# Mutational analysis of a minibinder against a clostridial CinA C-terminal domain-containing protein

Target sequence: MKNALVIEQLKKNSFTISVAESCTGGLLSAALTSIPGSSECFGYGAITYSNQAKHETLGVPWEILQEFGAVSYQTAFWMAKCVRKIAQSHLGVSITGIAGPAGGSERKPVGLVFMALAKEGFCVAQKYYFQGDREEIRRLTVSRALDLIIQYGVVNDENFYRT

Starting binder sequence: MIKIEGYEIEVKKNPDGSDTIIFRFPKGIPPELLLALAMEKQKIERSKDPDSPEAIKARKKIDELYKEIEESGKEDQ

Predicted starting complex, target first:
């Protein structure tokens, strides 16, 4: 499956990965650690479920959180950069979004999710509007975060159009 | 697509309606500076009044960001 492919590729290339999660609550880390041997490449995950945690534990600047909010390209980039630095890993991956059923607004509806991947000399971020209830949004988010790692992690950014 | 000397910023819409932003940059350049630069330039491109307080602040911020980026690039020499 996608999580097994991610771990296989990271181990093959001797790459390490760290994650910073918000709305997924640890589900991405769980998907990675469910694969035997994942400790060779995954050593750190942070669940920063509040702005205070994003700032105090990861180091996301208050001005970023205040100006753009927790659910934004800027916060996703900072979370990925920060967790990569904390873990001293090759890859840092972040997730921040609104799984619902509450917490959305007209500008930032339920289902809005940003995710980012940071590595040496390269960063990528993606914005999604997922459909479904809280459980479906969280599941889709993990699936797309694994796709992000497959497409950009240890390989060049090849055509990534599959659902 | 925004191309800045020594840096590449690609913005694209995916077929499923999601958006992707990609940064490629020299070693040592903080990617958050490139994102900030792109966002400030977008504010100016969207402005209809180049003398508005918002446009003036954006240009000043761009100057500050260029200085920070330039200093980061020199540390890699």
């Amino acid at each position: 499956m996608k999580n097994a492919l991610v771990i296989e590729q990271l181990k093959k290339n001797s790459f390490t990965i760290s994650v910073a999660e918000s709305c997924t609550g640890g589900l991405l880390s769980a998907a990675l650690t469910s694969i035997p041997g994942s400790s060779e490449c995954f050593g750190y995950g942070a669940i920063t479920y509040s702005n205070q945690a994003k700032h105090e534990t990861l180091g996301v600047p208050w001005e970023i959180l205040q100006e753009f909010g927790a659910v934004s390209y800027q916060t996703a980039f900072w979370m990925a950069k920060c967790v990569r630095k904390i873990a001293q890993s090759h890859l840092g991956v972040s997730i921040t979004g609104i799984a619902g059923p509450a917490g959305g607004s007209e500008r930032k509806p339920v289902g809005l999710v940003f995710m980012a991947l940071a590595k040496e000399g390269f960063c990528v971020a993606q914005k999604y509007y997922f459909q479904g209830d809280r459980e479906e949004i969280r599941r889709l988010t993990v699936s797309r975060a694994l796709d992000l790692i497959i497409q950009y992690g240890v390989v060049n950014d090849e055509n990534f159009y599959r659902t | 697509m925004i191309k800045i000397e020594g840096y590449e910023i690609e913005v694209k819409k995916n077929p499923d309606g999601s958006d992707t932003i990609i940064f490629r940059f020299p070693k040592g350049i903080p990617p958050e500076l490139l994102l900030a630069l792109a966002m400030e330039k977008q504010k100016i491109e969207r402005s209809k009044d180049p003398d508005s307080p918002e446009a003036i602040k954006a240009r000043k911020k761009i100057d500050e960001l260029y200085k920070e980026i330039e200093e980061s690039g020199k540390e890699d020499q």

The target is a CinA C-terminal domain-containing protein from Clostridia, and the binder is a 77-residue minibinder. The site on the target includes a strand running from Phe122 to Tyr128, with Lys119 and the loop residue Gly121 just before it. Target helices supply the rest: Tyr73, Gln74, Phe77, Trp78 and Lys81 in one stretch, and Arg144, Tyr152 and Phe160 further along the chain.

All structures and outcomes described here are computed predictions, and no binding has been measured. Each candidate is made from the best design so far and compared with it. That role falls first to the starting design, which cannot be placed on the target with confidence.

## 1. Ile21Gln

This mutation replaces a branched hydrophobic residue in the binder's second strand with a polar amide. Because the starting pose is uncertain, Ile21 has no assignable contacts. Introduced into this binder, Ile21Gln is a predicted setback for binding and is discarded. The candidate also lacks a reliable pose, so contacts cannot explain the result, although glutamine generally favors strands less than isoleucine does.

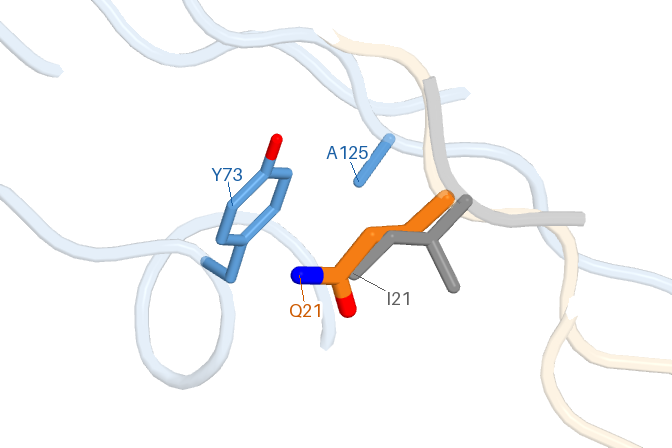
Binder mutation Ile21Gln near target Tyr73 and Ala125, with the old side chain in gray, the new one in orange and target residues in blue. Throughout, dashed lines are the polar contacts of just the one model drawn; the text goes by what most predictions agree on, which may be fewer bonds.

## 2. Lys27Ala

Lys27Ala removes a long, positively charged side chain from a binder loop with no established target partner. Relative to the best design so far, it is likely about neutral for binding the target, and it is not kept. Placement remains uncertain, suggesting that this charge alone is not the obstacle to a defined interface.

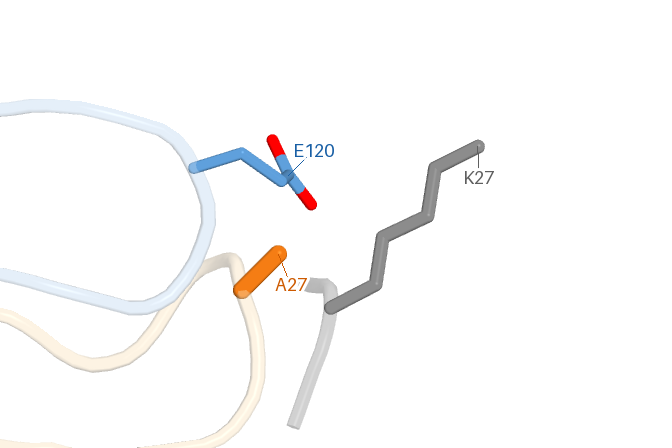
Binder mutation Lys27Ala, shown with target Glu120.

## 3. Thr20Phe

A large aromatic ring replaces the small, polar Thr20 in the binder's second strand, where contacts are still undefined. In essence, Thr20Phe pushes predicted binding downward, and threonine stays. No dependable pose emerges to show why, but added hydrophobic surface at this position does not appear to help.

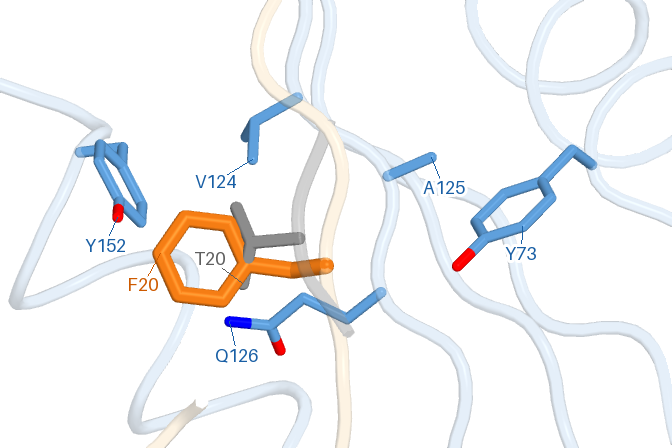
Binder mutation Thr20Phe among target Tyr73, Val124, Ala125, Gln126 and Tyr152.

## 4. Asp19Tyr and Arg24Tyr

This candidate exchanges an acidic and a basic residue of the binder's second strand for tyrosines. Neither original residue has known contacts. Introduced together, Asp19Tyr and Arg24Tyr are a modelled setback for binding, and both are dropped. The complex stays unresolved, and the loss cannot be assigned to either mutation.

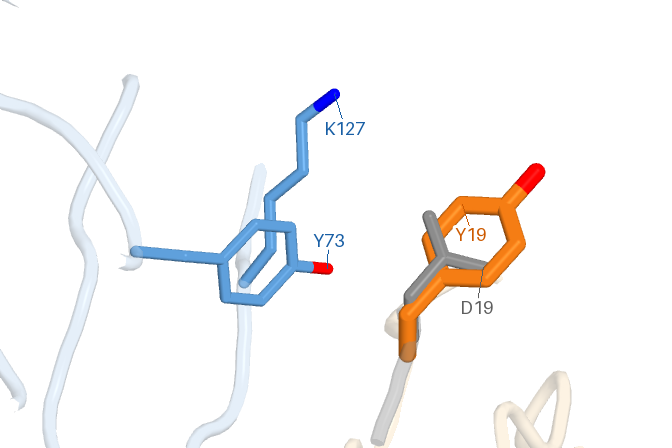
Binder mutation Asp19Tyr, shown with target Tyr73 and Lys127.

## 5. Asp16Lys

Asp16Lys reverses a charge in the loop leading into the binder's second strand, again at a position without defined partners. The mutation is expected to be roughly neutral for binding compared with the best design so far, and Asp16 remains. With neither version docked reliably, the result says little about which charge the target prefers here.

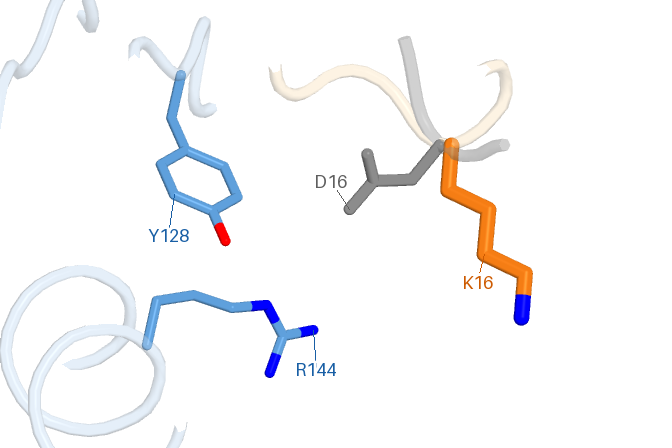
Binder mutation Asp16Lys, shown with target Tyr128 and Arg144.

## 6. Arg24Asp

Here a short acid replaces the long, basic Arg24 of the binder strand, whose contacts are undetermined. In effect, Arg24Asp lowers computed binding and is rejected. There is still no trustworthy interface to interpret, though the poor strand propensity of aspartate may contribute.

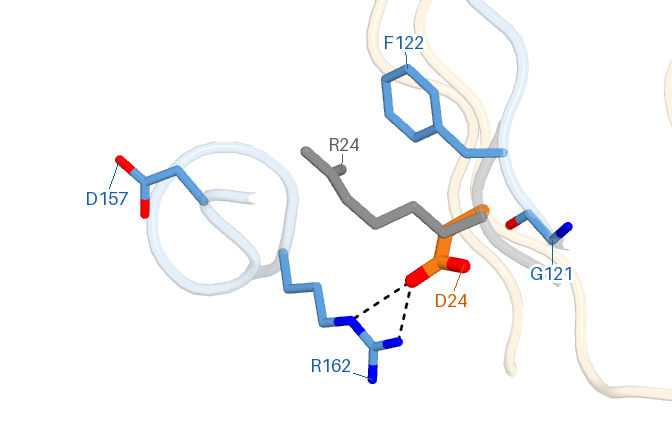
Binder mutation Arg24Asp near target Gly121, Phe122, Asp157 and Arg162.

## 7. Pro31Asp

Pro31 lies in the binder's first helix and has no assigned contacts. Introduced at this position, aspartate is predicted to be a neutral change for binding, and it is not carried forward. The binder still has no settled position on the target. Both proline and aspartate are common near the start of a helix, which may explain the tolerance.

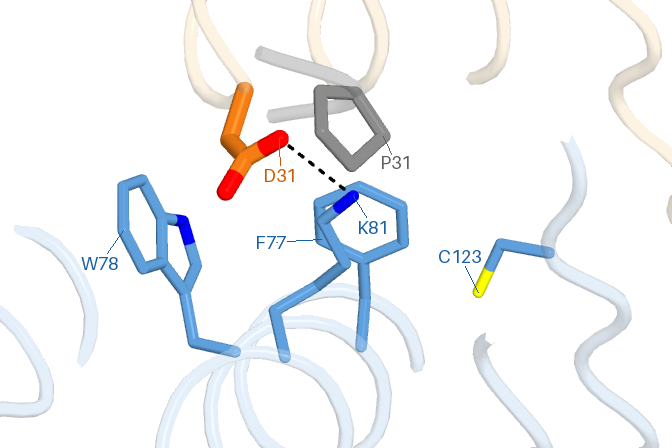
Binder mutation Pro31Asp near target Phe77, Trp78, Lys81 and Cys123.

## 8. Thr20His and Ile22Leu

These mutations put an imidazole ring and a differently branched hydrocarbon into the binder's second strand, at positions with no defined partners. Relative to the best design so far, the pair is likely detrimental to binding the target, so the starting design stands. The pose remains uncertain. Both mutations remove beta-branched side chains, which generally favor strands, but their effects cannot be separated.

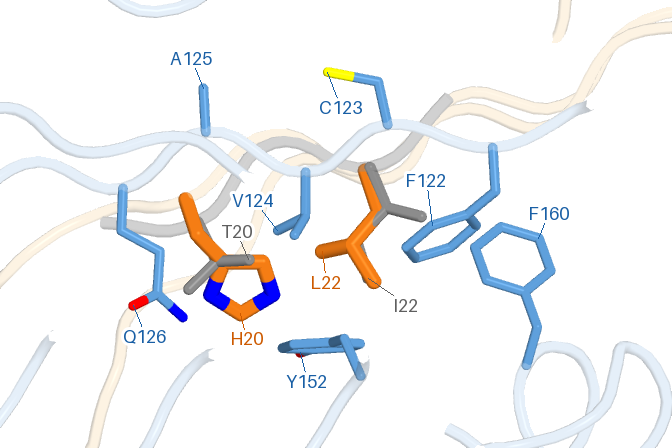
Binder mutations Thr20His and Ile22Leu beside target Phe122 through Gln126, Tyr152 and Phe160.

## 9. Asp19Glu

Asp19Glu keeps the negative charge of this binder strand residue and lengthens it by a methylene group. The aspartate has no contacts that can be trusted. The mutation pushes predicted binding sharply upward, and this candidate becomes the best design so far.

The binder now adopts a defined pose. Its Glu19 hydrogen bonds to target Tyr73, rests against target Lys127 and forms a backbone hydrogen bond with that lysine. Further along, the backbones of binder Ile21, Phe23 and Phe25 pair with target Ala125, Cys123 and Gly121, in the pattern of antiparallel strands. Glutamate may succeed because it reaches farther than aspartate and is more compatible with a strand.

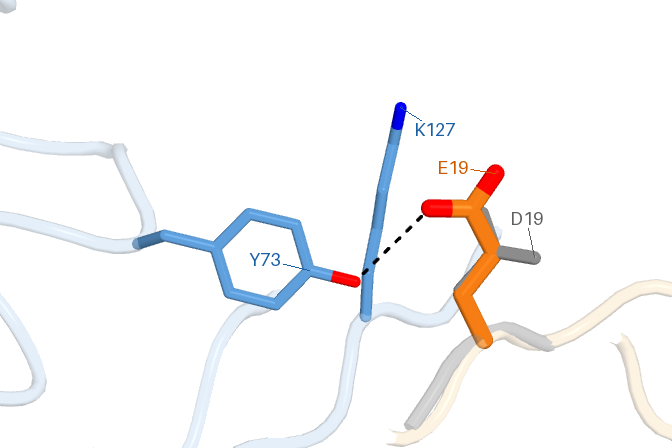
Binder mutation Asp19Glu, shown with target Tyr73 and Lys127.

## 10. Ser18Arg

In the Glu19 design, the small Ser18 of the binder strand lies against target Tyr128. Introduced into this binder, Ser18Arg is a large predicted setback for binding, and serine is retained. The defined pose disappears. Arginine may be too bulky for this position, or its charge may be unfavorable near target Lys127.

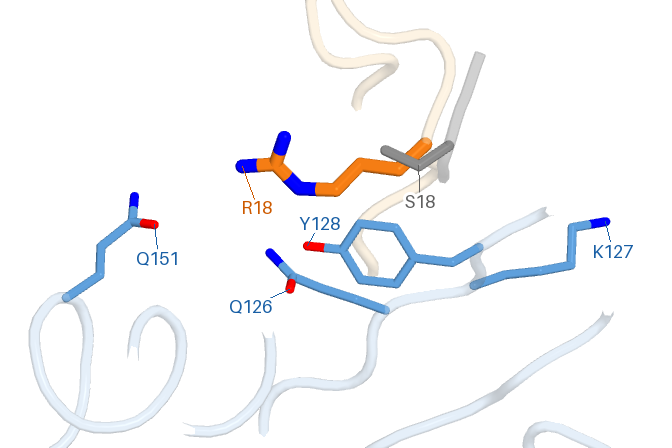
Binder mutation Ser18Arg near target Gln126, Lys127, Tyr128 and Gln151.

## 11. Glu19Tyr

This candidate puts an aromatic residue in place of binder Glu19, which hydrogen bonds to target Tyr73 and pairs with target Lys127. Glu19Tyr is predicted to be strongly detrimental to binding relative to the best design so far and is discarded. The binder can no longer be placed reliably. Tyrosine suits strands well, so the loss suggests that the charge or shape of glutamate matters beyond strand propensity.

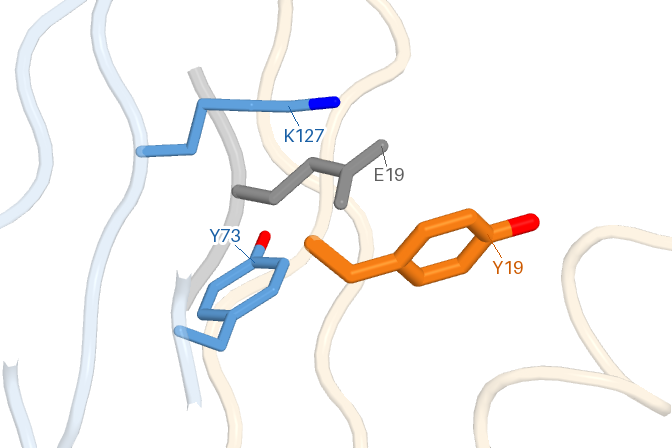
Binder mutation Glu19Tyr, shown with target Tyr73 and Lys127.

## 12. Phe25Val and Leu35Met

Binder Phe25, at the end of the second strand, touches target Gly121 and Phe122 and makes a backbone hydrogen bond with the glycine. Leu35, in the binder's first helix, contacts target Tyr73, Gln74 and Phe77. Together, Phe25Val and Leu35Met leave modelled binding about where it was, and neither is kept.

Val25 preserves the interactions with Gly121 but loses Phe122, as does binder Arg24. Met35 retains only the contact with Phe77. The thinner packing does not explain the unchanged outcome, although the surviving backbone bond may matter more than the lost contacts.

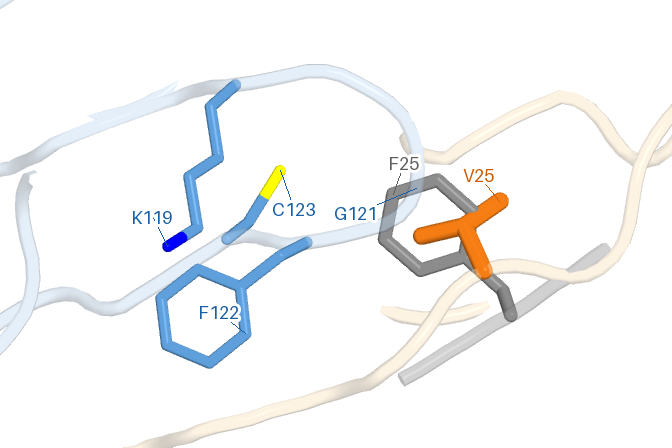
Binder mutation Phe25Val near target Lys119, Gly121, Phe122 and Cys123.

## 13. Glu19Ala

Glu19Ala trims the binder residue that engages target Tyr73 and Lys127 to a methyl side chain. In this binder, the mutation is a major setback for computed binding, and Glu19 stays. The pose again becomes uncertain, even though alanine could in principle make the same backbone bond. Since aspartate, tyrosine and alanine all fall short, the combination of length and an acidic group appears to help establish the pose in this background.

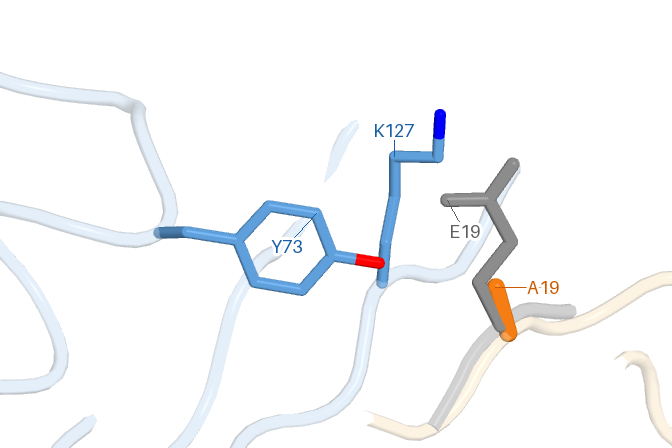
Binder mutation Glu19Ala, shown with target Tyr73 and Lys127.

## 14. Ile22Thr and Phe23Ile

These neighbors point to opposite faces of the binder strand. Ile22 contacts target Phe122, Val124 and Tyr152, while Phe23 touches target Phe77 and Cys123 and pairs with the Cys123 backbone. Relative to the best design so far, Ile22Thr with Phe23Ile is likely beneficial for binding the target, and both are carried forward.

Thr22 keeps the same partners. Ile23 retains Phe77 and the backbone bond but gives up its packing against Cys123. No new contact accounts for the gain. Beta branching at position 23 might steady the strand, but neither mutation is tested alone.

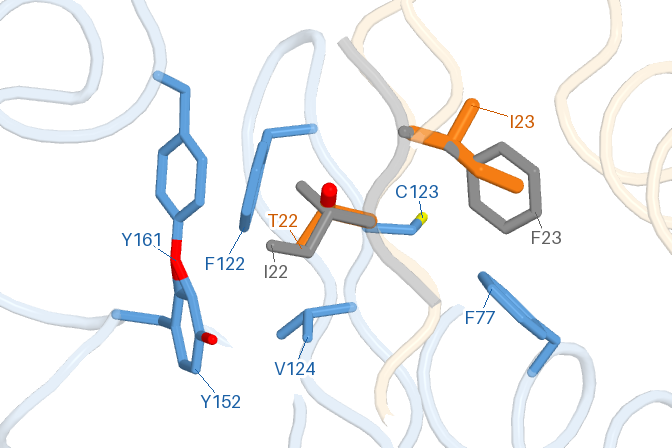
Binder mutations Ile22Thr and Phe23Ile among target Phe77, Phe122, Cys123, Val124, Tyr152 and Tyr161.

## 15. Pro26Ala

Binder Pro26 sits in the loop just after the paired strand and makes no persistent contact with the target. Pro26Ala moves predicted binding upward and joins the best design so far.

Ala26 only grazes target Arg162, and binder Thr22 loses its contacts with target Val124 and Tyr152, so the contacts offer little explanation. Removing the proline ring may let the backbone leave the strand in a more favorable conformation.

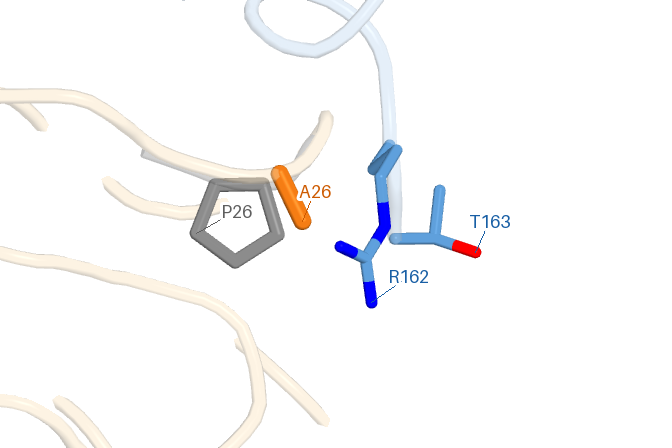
Binder mutation Pro26Ala, shown with target Arg162 and Thr163.

## 16. Ile21Glu

Binder Ile21 lies mid-strand, where it leans on target Tyr73 and shares a backbone hydrogen bond with target Ala125. Introduced here, Ile21Glu is a severe predicted setback for binding and is rejected. The candidate has no reliable pose. Glutamate probably puts a charge where a nonpolar side chain covered the tyrosine ring, and it may also weaken the strand. The earlier decline with glutamine is consistent with a preference for a hydrophobic, beta-branched residue.

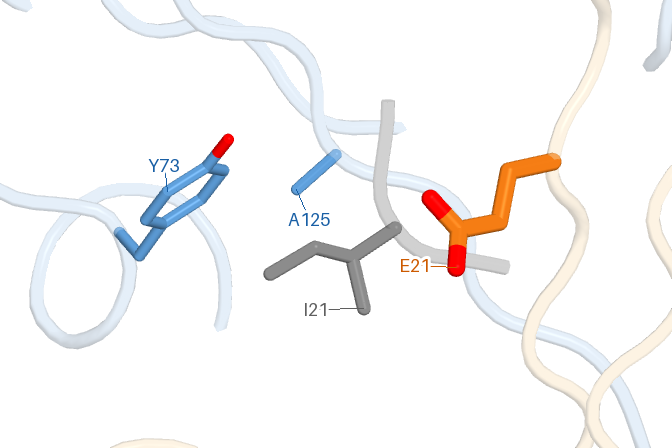
Binder mutation Ile21Glu, overlaid on the earlier design's pose, with target Tyr73 and Ala125.

## 17. Phe25Trp and Met39Val

Binder Phe25 now contacts target Gly121, Phe122 and Cys123 and pairs with the Gly121 backbone. Met39, in the binder's first helix, touches target Tyr73. Compared with the best design so far, Phe25Trp with Met39Val is expected to benefit binding, and both are kept.

Trp25 and Val39 preserve the contacts of the residues they replace. Elsewhere, binder Ile23 gains packing against Cys123, and binder Gln42 now rests against Tyr73 and hydrogen bonds to it, while Glu19 loses its own hydrogen bond to that tyrosine. The shorter valine may let the helix approach Tyr73, and the larger indole may cover the end of the target strand more fully. Their contributions are not isolated.

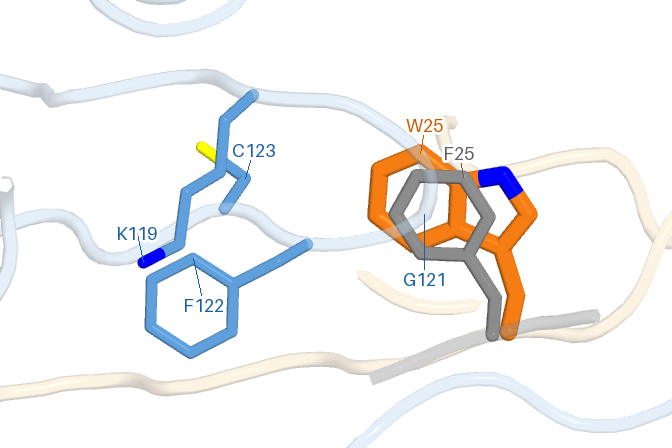
Binder mutation Phe25Trp near target Lys119, Gly121, Phe122 and Cys123.

## Final design

Candidate 17 is the best design overall. It carries Asp19Glu, Ile22Thr, Phe23Ile, Phe25Trp, Pro26Ala and Met39Val. Its interface is modelled with confidence, and its predicted binding is far better than that of the starting design.

Final binder sequence: MIKIEGYEIEVKKNPDGSETITIRWAKGIPPELLLALAVEKQKIERSKDPDSPEAIKARKKIDELYKEIEESGKEDQ

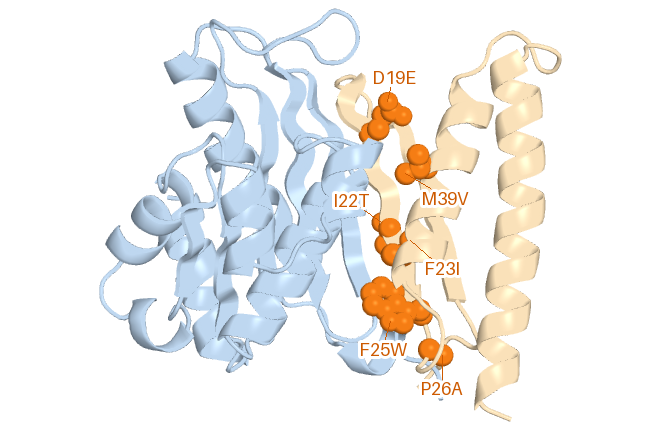
The final complex, with the target in pale blue, the binder in pale orange and side chains that differ from the start as orange spheres.

## What the target wants from a binder

The predictions favor a binder strand paired with the target's strand, with binder positions 19, 21, 23 and 25 making backbone hydrogen bonds to target Lys127, Ala125, Cys123 and Gly121. The clearest side-chain preferences are glutamate at 19 and isoleucine at 21, although the hydrogen bond from Glu19 to target Tyr73 is absent from the final design. Positions 23 and 25 suit hydrophobic residues. Thr22, Ile23 and Trp25 are supported only as parts of paired mutations, whereas alanine is favored over proline at 26 on its own. Along the strand, binder Ser18 meets target Tyr128, Thr20 hydrogen bonds to target Gln126, and Thr22 and Arg24 lie against target Phe122, with Arg24 also reaching target Phe160.

The favored design also covers the target's aromatic helical patch with a helix of its own. Binder Pro31, Leu35 and Val39 provide nonpolar surface for target Phe77 and Tyr73, and binder Gln42 hydrogen bonds to the tyrosine. At the margins, binder Asp16 and Glu32 form salt bridges with target Arg144 and Lys81, respectively. Binder Arg46 remains close to the like-charged target Lys127, a possible but untested liability.

The predictions argue most strongly against arginine at binder position 18, aspartate, alanine or tyrosine at 19, and glutamate at 21. Glutamine at 21, phenylalanine at 20 and aspartate at 24 are also disfavored, though that evidence comes from designs without a defined pose.